The binder covers a largely helical surface of the nucleoid-associated protein DFP99_1214 from Weissella soli. This surface runs along a helix rich in methionine and glutamine, past a short charged loop, and over a second helical stretch that ends in a leucine-bearing tail. The binder is a three-helix minibinder of 89 residues.

Target sequence: MFGGNNMQQMMKQVQKIQKEMETEQEKIEATDYIGSAPQDLVRATVAGDRSLKDLQIKPEIVDPDDVENLQDMIIIAVNEALKQVDDDTKQRLGKYTGQLGL

Starting binder: SVTLKELWKEFEEADDPDEEIEFTEAFMDVLSAWIANLESWLERNPGRDSSAEEEIKEIIKALEKIKEEAAKLLKELKAEKEKKKKKKN

Folding the sequences together gives this model.
Amino acid sequence: MFGGNNMQQMMKQVQKIQKEMETEQEKIEATDYIGSAPQDLVRATVAGDRSLKDLQIKPEIVDPDDVENLQDMIIIAVNEALKQVDDDTKQRLGKYTGQLGL
Amino acid sequence: SVTLKELWKEFEEADDPDEEIEFTEAFMDVLSAWIANLESWLERNPGRDSSAEEEIKEIIKALEKIKEEAAKLLKELKAEKEKKKKKKN
């Protein structure tokens, strides 16, 4: 008679690792990531699903005669926030390649 | 902690064909669900060739390779079961 307990334990381990990865995905998607332009002139908040949630712009950078500079600072802040999402996602998922025996 | 590869190795040493077939089918179903979940995650982050997307794609590729090895084992197990059945006749 074969020992079904071994098969049950193996399935439980596989399902545990799957659940852990799903939990990490949920944590990332629930996290807000903040990027800043130099001197904190623009601050962008991006969720882990990469949606832009907030922009905080200091009045000092708002110059009607130099709209291009404002646009540049916004781009810098948003791209820094998106880079934070990417870095955090890579860091959280990197441990699972080892657990998969790769 | 024990890796999936180590768990798979222990299963390959089992000696009951019906249990081996059942576990292999269940294991492939679990892997398919993981791949689908990860593919859904990629779709929610479209149009970016980022290192995070590359990491997700590498995990999917590894799971697909493991599933391919499981499919090969399943085919062999079913063939051995049919071979033993024909010997009794």

Nothing here is measured in an assay: all structures and effects on binding are a model's predictions. Each variant adds mutations to the running best, which at first is the starting binder.

## Variant 1

What does A26L/V30A/S51D do, when the binder's Ala26 rests on target Met11, Val30 on target Val14, and Ser51 hydrogen-bonds to target Asp86?

Predicted affinity is about the same, and the starting binder is kept. Asp51 forms a salt bridge with target Lys90 in place of the bonds to Asp86, while Leu26 and Ala30 only graze the target. Gains and losses may cancel.

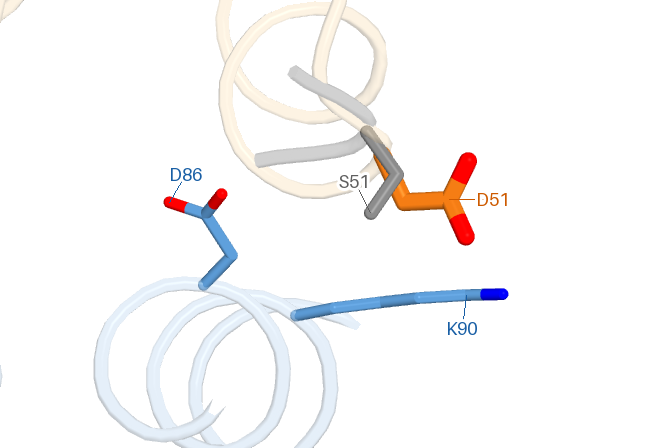
S51D, with the old side chain in gray, the new one in orange, and target Asp86 and Lys90 in blue. Throughout, dashed lines are the polar contacts of just the one model drawn; the discussion ignores those that don't recur across predictions.

## Variant 2

The binder's Asp15 has no steady partner, and its Trp34 lies against target Ile17, Gln18 and Leu100. How does D15K/W34M fare?

It comes out ahead in the prediction and becomes the running best. Met34 stays against target Ile17 and Gln18, while Lys15 makes no lasting contact. A flexible methionine may fit this helix face better than a bulky indole, although neither mutation is tested alone.

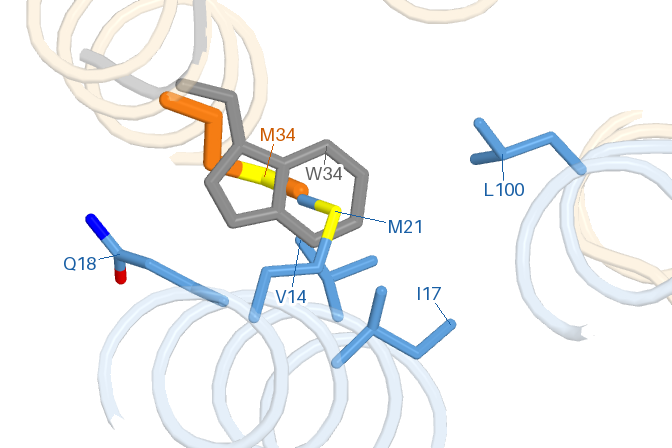
W34M among target Val14, Ile17, Gln18, Met21 and Leu100.

## Variant 3

What follows from A14M/W41K, given that binder Ala14 touches target Met1 and binder Trp41 spans target Gln25, Ile28, Thr89 and Leu93?

Predicted affinity is far lower. Met14 has no steady contact, and Lys41 keeps only target Gln25. A charged side chain is probably a poor substitute for an aromatic ring on this partly hydrophobic patch.

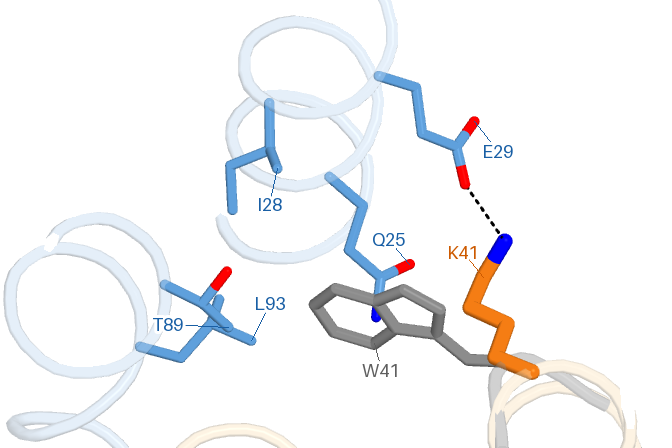
W41K with target Gln25, Ile28, Glu29, Thr89 and Leu93.

## Variant 4

Binder Phe23 nestles among target Met7, Met10 and Met11, and binder Arg48 sits near the like-charged target Arg50. Does F23L/R48E help or hurt?

The pair is computed to be unfavorable. Leu23 reaches only target Met7, and Glu48 finds no steady partner. Thinner packing on the methionines seems to outweigh any relief from charge repulsion.

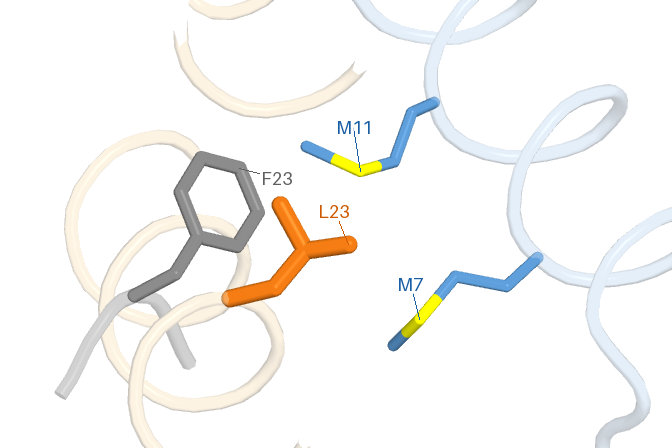
F23L beside target Met7 and Met11, with the old binder overlaid on the new pose.

## Variant 5

How does V30N/A52N fare, where binder Val30 meets target Met11 and Val14, and binder Ala52 meets target Asp86 and Thr89?

By the model, it is much less likely to bind. Asn30 only brushes target Val14, Gln15 and Gln18, while Asn52 keeps alanine's partners. Both amides may pay a price for shedding water without gaining hydrogen bonds to the target.

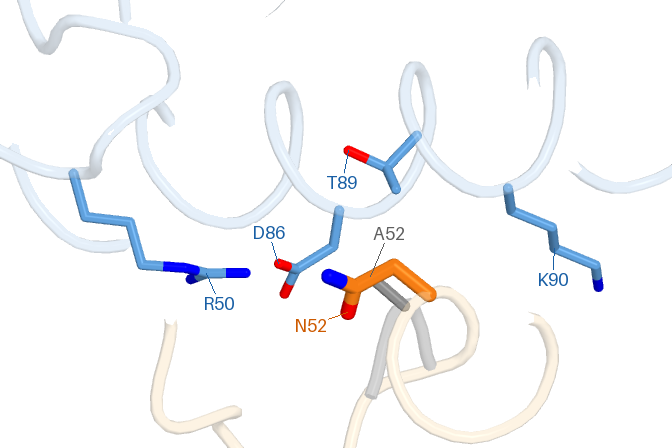
A52N near target Arg50, Asp86, Thr89 and Lys90.

## Variant 6

In the binder, Trp8 touches target Met10, Trp41 covers target Gln25, Ile28, Thr89 and Leu93, and Glu55 leans on that same Leu93. What does W8Y/W41F/E55T do?

Predicted affinity is higher, and these mutations join D15K/W34M in the running best. Tyr8 has no steady contact, Phe41 settles on target Gln25, Ile28 and Glu29, and Thr55 meets target Thr97. Binder Leu4, Leu7 and Leu38 also pick up target Met10, Met7 and Met21, respectively. Smaller side chains may let the helices seat better, but no single mutation can take the credit.

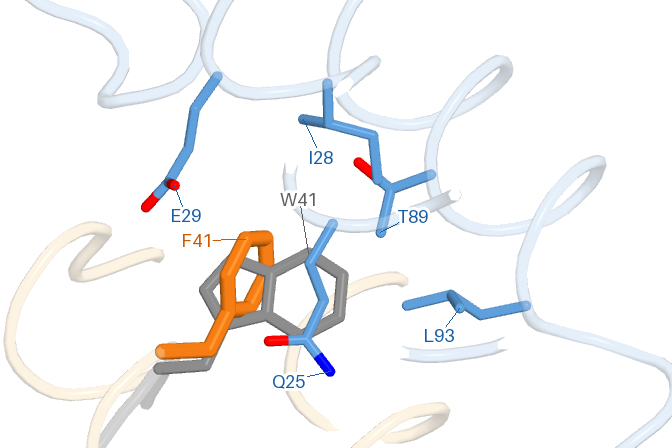
W41F with target Gln25, Ile28, Glu29, Thr89 and Leu93.

## Variant 7

Binder Val2 contacts target Asn6, Gln9, Met10 and Gln13; Met34 contacts target Val14, Ile17, Gln18 and Met21; and Phe41 contacts target Gln25, Ile28 and Glu29. What happens with V2L/M34W/F41W, which restores two tryptophans?

It falls far behind in the prediction. The binder shifts, Leu2 loses its hold, and Trp34 misses target Val14, although Trp41 regains its earlier partners and hydrogen-bonds to target Glu29. The added bulk may disturb the fit along the target's first helix.

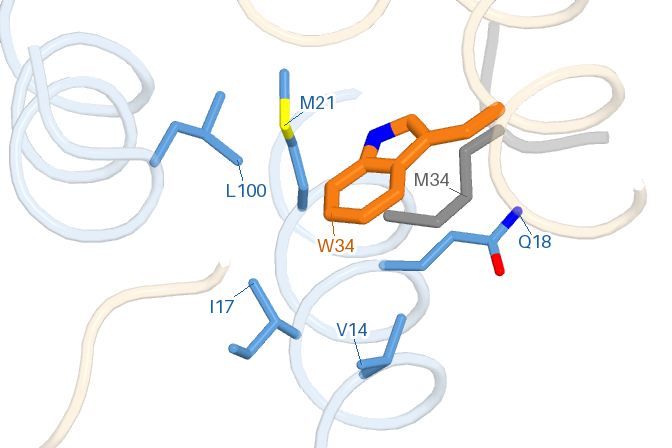
M34W among target Val14, Ile17, Gln18, Met21 and Leu100.

## Variant 8

What about V2E/A52Y, when binder Val2 sits on target Asn6, Gln9 and Met10, and binder Ala52 lies against target Thr89 and Asp86, bonding to the latter through its backbone?

The change is computed to be strongly unfavorable. In a shifted pose, Glu2 scarcely reaches the target, and Tyr52 adds target Arg50 but loses the backbone hydrogen bond. The ring may be too large for this close approach, and glutamate may be ill suited to valine's packing role.

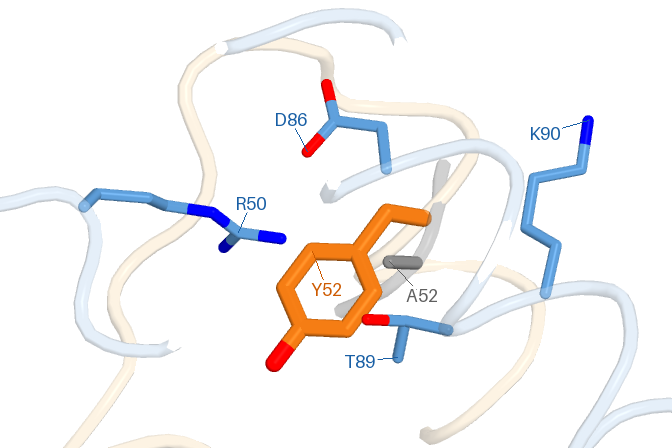
A52Y near target Arg50, Asp86, Thr89 and Lys90.

## Variant 9

Binder Asp16 has no steady contact, Pro46 skims target Asp49 and Arg50, and Ile66 rests on target Leu100 and Leu102. How does D16S/P46L/I66K turn out?

Predicted affinity drops sharply. Ser16 and Leu46 have no lasting partners. Lys66 touches target Leu102 and bonds to its backbone, but gives up Leu100. A charge beside these leucines may be costly, as may the two loop mutations.

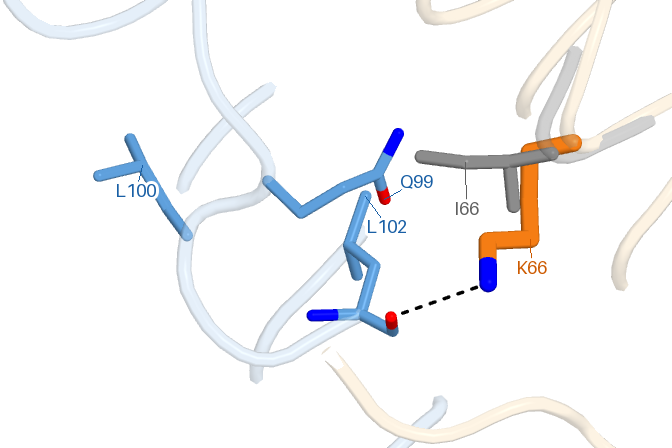
I66K beside target Gln99, Leu100 and Leu102.

## Variant 10

Does D16S/S50G matter, given that binder Asp16 has no steady partner and binder Ser50 only brushes target Arg50 and Asp86?

The model makes this variant far less likely to bind. Neither new residue holds the target, yet the binder moves, and its Leu4 and Leu7 leave target Met10 and Met7. Direct contacts at the mutated sites do not explain this; altered loop geometry might.

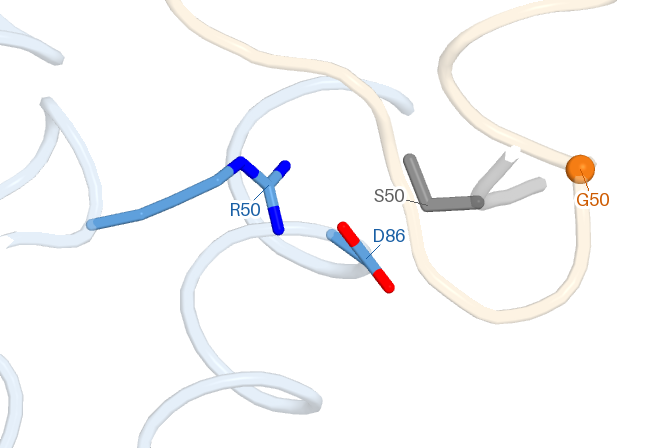
S50G near target Arg50 and Asp86.

## Variant 11

Binder Ala62 lightly touches target Thr97, while binder Asp16 and Leu73 make no steady contact. What does D16S/A62G/L73F bring?

It comes out far behind in the prediction. The pose changes, Gly62 grazes target Leu102, and the other two remain unpartnered. These contacts explain little, though glycine may weaken the helix. Every variant carrying D16S fares badly, which casts suspicion on it without isolating it.

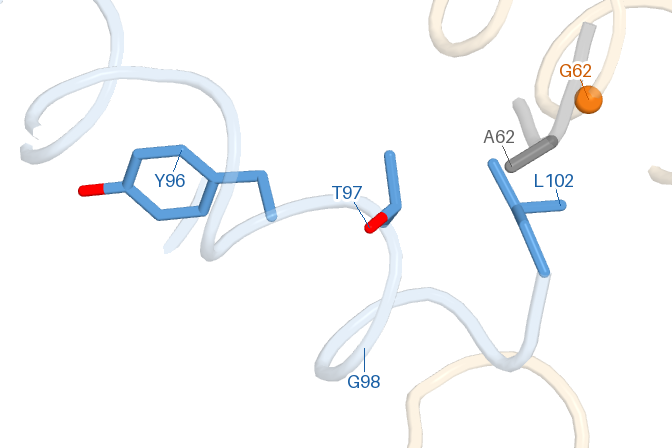
A62G with target Tyr96, Thr97, Gly98 and Leu102.

## Variant 12

What is the effect of P46L/A52G, with binder Pro46 at the edge of target Asp49 and Arg50, and binder Ala52 against target Asp86 and Thr89?

Predicted affinity is much lower. Leu46 skims target Arg50, while Gly52 loses both the close packing and the backbone bond to target Asp86. Alanine's methyl group probably fills a small space and steadies the start of the binder's third helix.

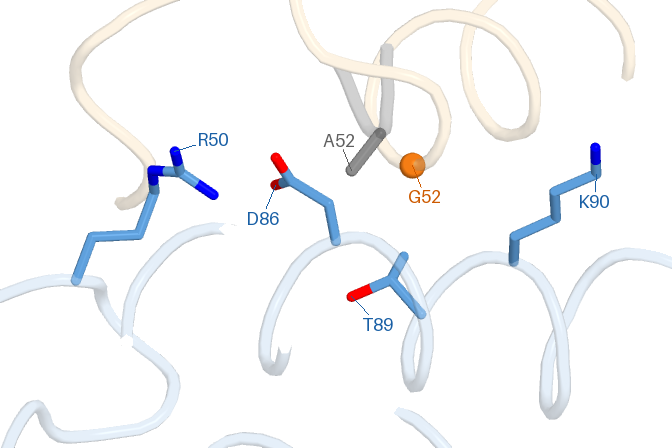
A52G near target Arg50, Asp86, Thr89 and Lys90.

## Variant 13

Binder Leu4 touches target Met10, Leu38 touches target Met21, and Ile66 touches target Leu100 and Leu102. Where does L4F/L38Y/I66T land?

It lands behind the running best in the prediction. Phe4 moves to target Val14, Ile17 and Leu100, while Tyr38 and Thr66 bond to the target backbone at Met21 and Leu100. Other binder residues lose their grip on target Met7 and Met10, which the new bonds may not repay.

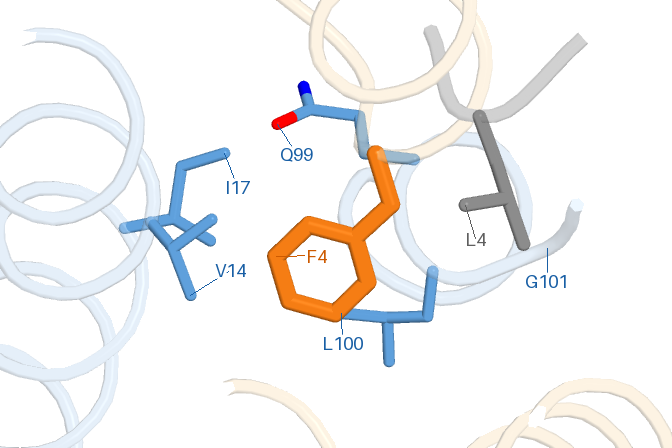
L4F among target Val14, Ile17, Gln99 and Leu100, with the old binder overlaid on the new pose.

## Variant 14

How does F11M/V30L fare, when binder Phe11 lies on target Met7 and binder Val30 on target Val14?

It is computed to be unfavorable. Both new residues keep those partners, and Leu30 adds target Gln15, so the local contacts offer no clear cause. The cost may lie elsewhere, as binder Leu7 leaves target Met7 and binder Ile66 leaves target Leu100.

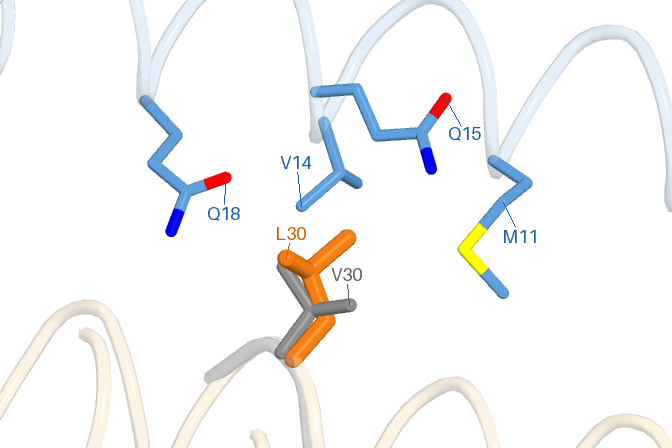
V30L beside target Met11, Val14, Gln15 and Gln18.

## Variant 15

Binder Val2 engages target Asn6, Gln9, Met10 and Gln13, and binder Phe27 bridges target Met10 and Val14. What does V2T/F27I do?

Binding is less likely, by the model. Thr2 has no steady contact, and Ile27 turns to target Met11. Both positions thus let go of target Met10, a plausible source of the loss.

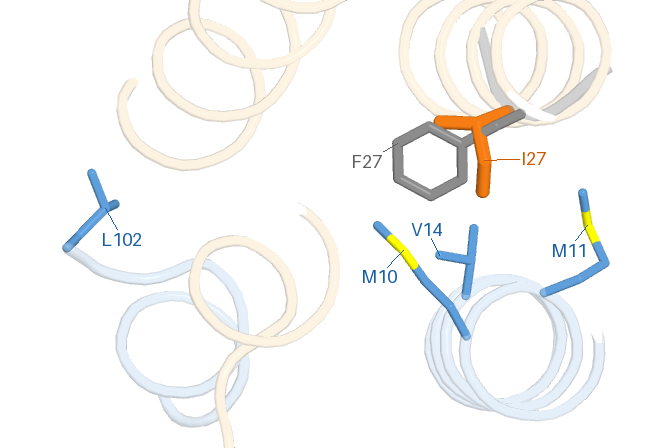
F27I with target Met10, Met11, Val14 and Leu102.

## Variant 16

Binder Arg44 forms a salt bridge with target Glu29, Ser51 hydrogen-bonds to target Asp86 and Lys90, and Glu58 rests on target Thr97. What comes of R44K/S51P/E58Q?

Predicted affinity is lower. All three new residues make only glancing contact. The missing salt bridge and hydrogen bonds are likely contributors, since proline has neither serine's hydroxyl nor a backbone NH to donate.

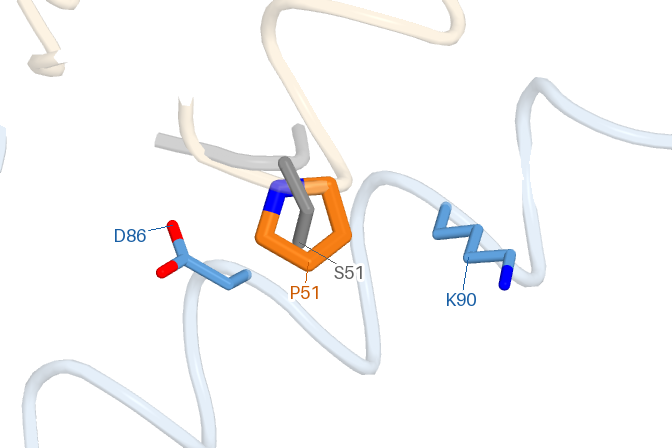
S51P beside target Asp86 and Lys90.

## Variant 17

What happens with A26I/E58L, where binder Ala26 just reaches target Met11 and binder Glu58 lies against target Thr97?

The variant comes out behind in the prediction. Ile26 sits more fully on target Met11, but Leu58 merely brushes target Leu102, and binder Leu4 and Leu7 slip off target Met10 and Met7. One improved contact apparently does not offset the others.

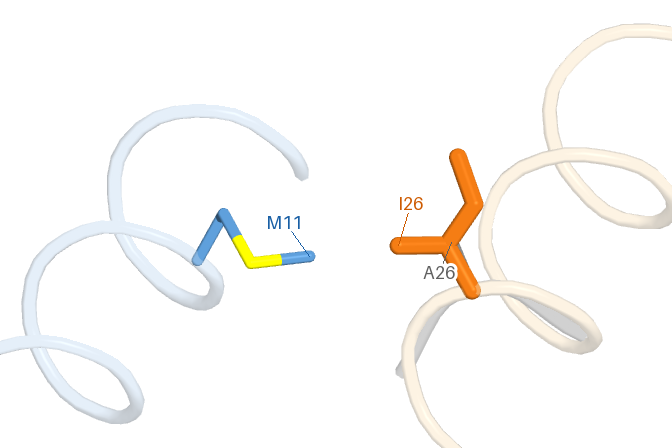
A26I next to target Met11.

## Variant 18

Binder Glu10 hydrogen-bonds to target Asn6, Arg44 pairs with target Glu29, and Ala52 fits against target Asp86 and Thr89. How does E10R/R44K/A52G fare?

It is computed to be highly unfavorable. The binder shifts, and although Lys44 keeps the salt bridge, Arg10 has no steady partner and Gly52 loses its backbone bond to target Asp86. Weakening both ends of the interface is a likely explanation.

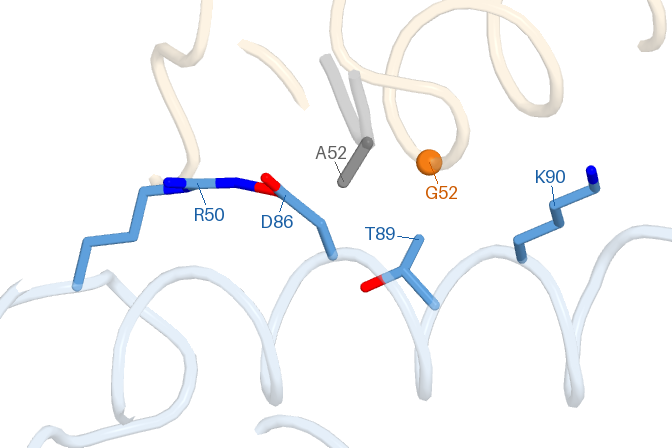
A52G with target Arg50, Asp86, Thr89 and Lys90.

## What the predictions favor

The overall best is variant 6, which carries W8Y/D15K/W34M/W41F/E55T. Its predicted affinity is far higher than that of the starting binder, and its interface is modelled with confidence.

Final binder: SVTLKELYKEFEEAKDPDEEIEFTEAFMDVLSAMIANLESFLERNPGRDSSAEETIKEIIKALEKIKEEAAKLLKELKAEKEKKKKKKN

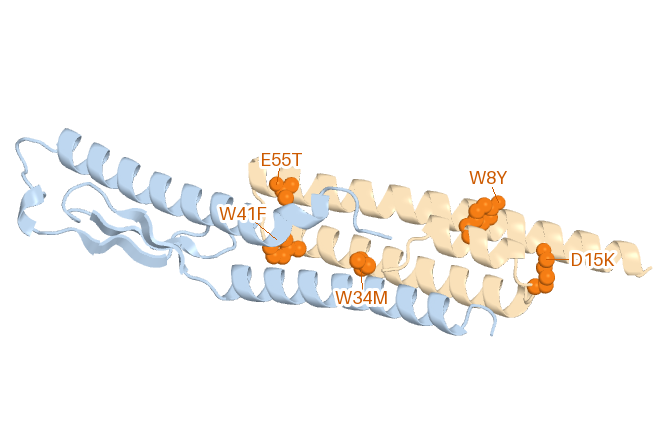
The final complex, with the target in pale blue, the binder in pale orange, and side chains that differ from the start as orange spheres.

Because mutations always come in groups, the preferences of single positions are inferences. The predictions favor hydrophobic cover over target Met7, Met10, Met11 and Val14, supplied by binder Val2, Leu4, Leu7, Phe11, Phe23, Phe27 and Val30. Further along, they favor a flexible methionine at binder position 34 and a modest aromatic ring at 41. Binder Ile56, Ile59, Leu63 and Ile66 supply aliphatic packing for the target stretch from Leu93 to Leu102.

Polar contacts secure one end: binder Arg44 pairs with target Glu29, while binder Ser51 and a small Ala52 hold target Asp86.

The predictions argue against charges at binder positions 2, 41 and 66, against restoring both tryptophans at 34 and 41, and against glycine or larger side chains at 52. They also favor leaving the binder's loop residues Asp16, Pro46 and Ser50 alone, and avoiding new contacts that come at the expense of packing on the target's methionines.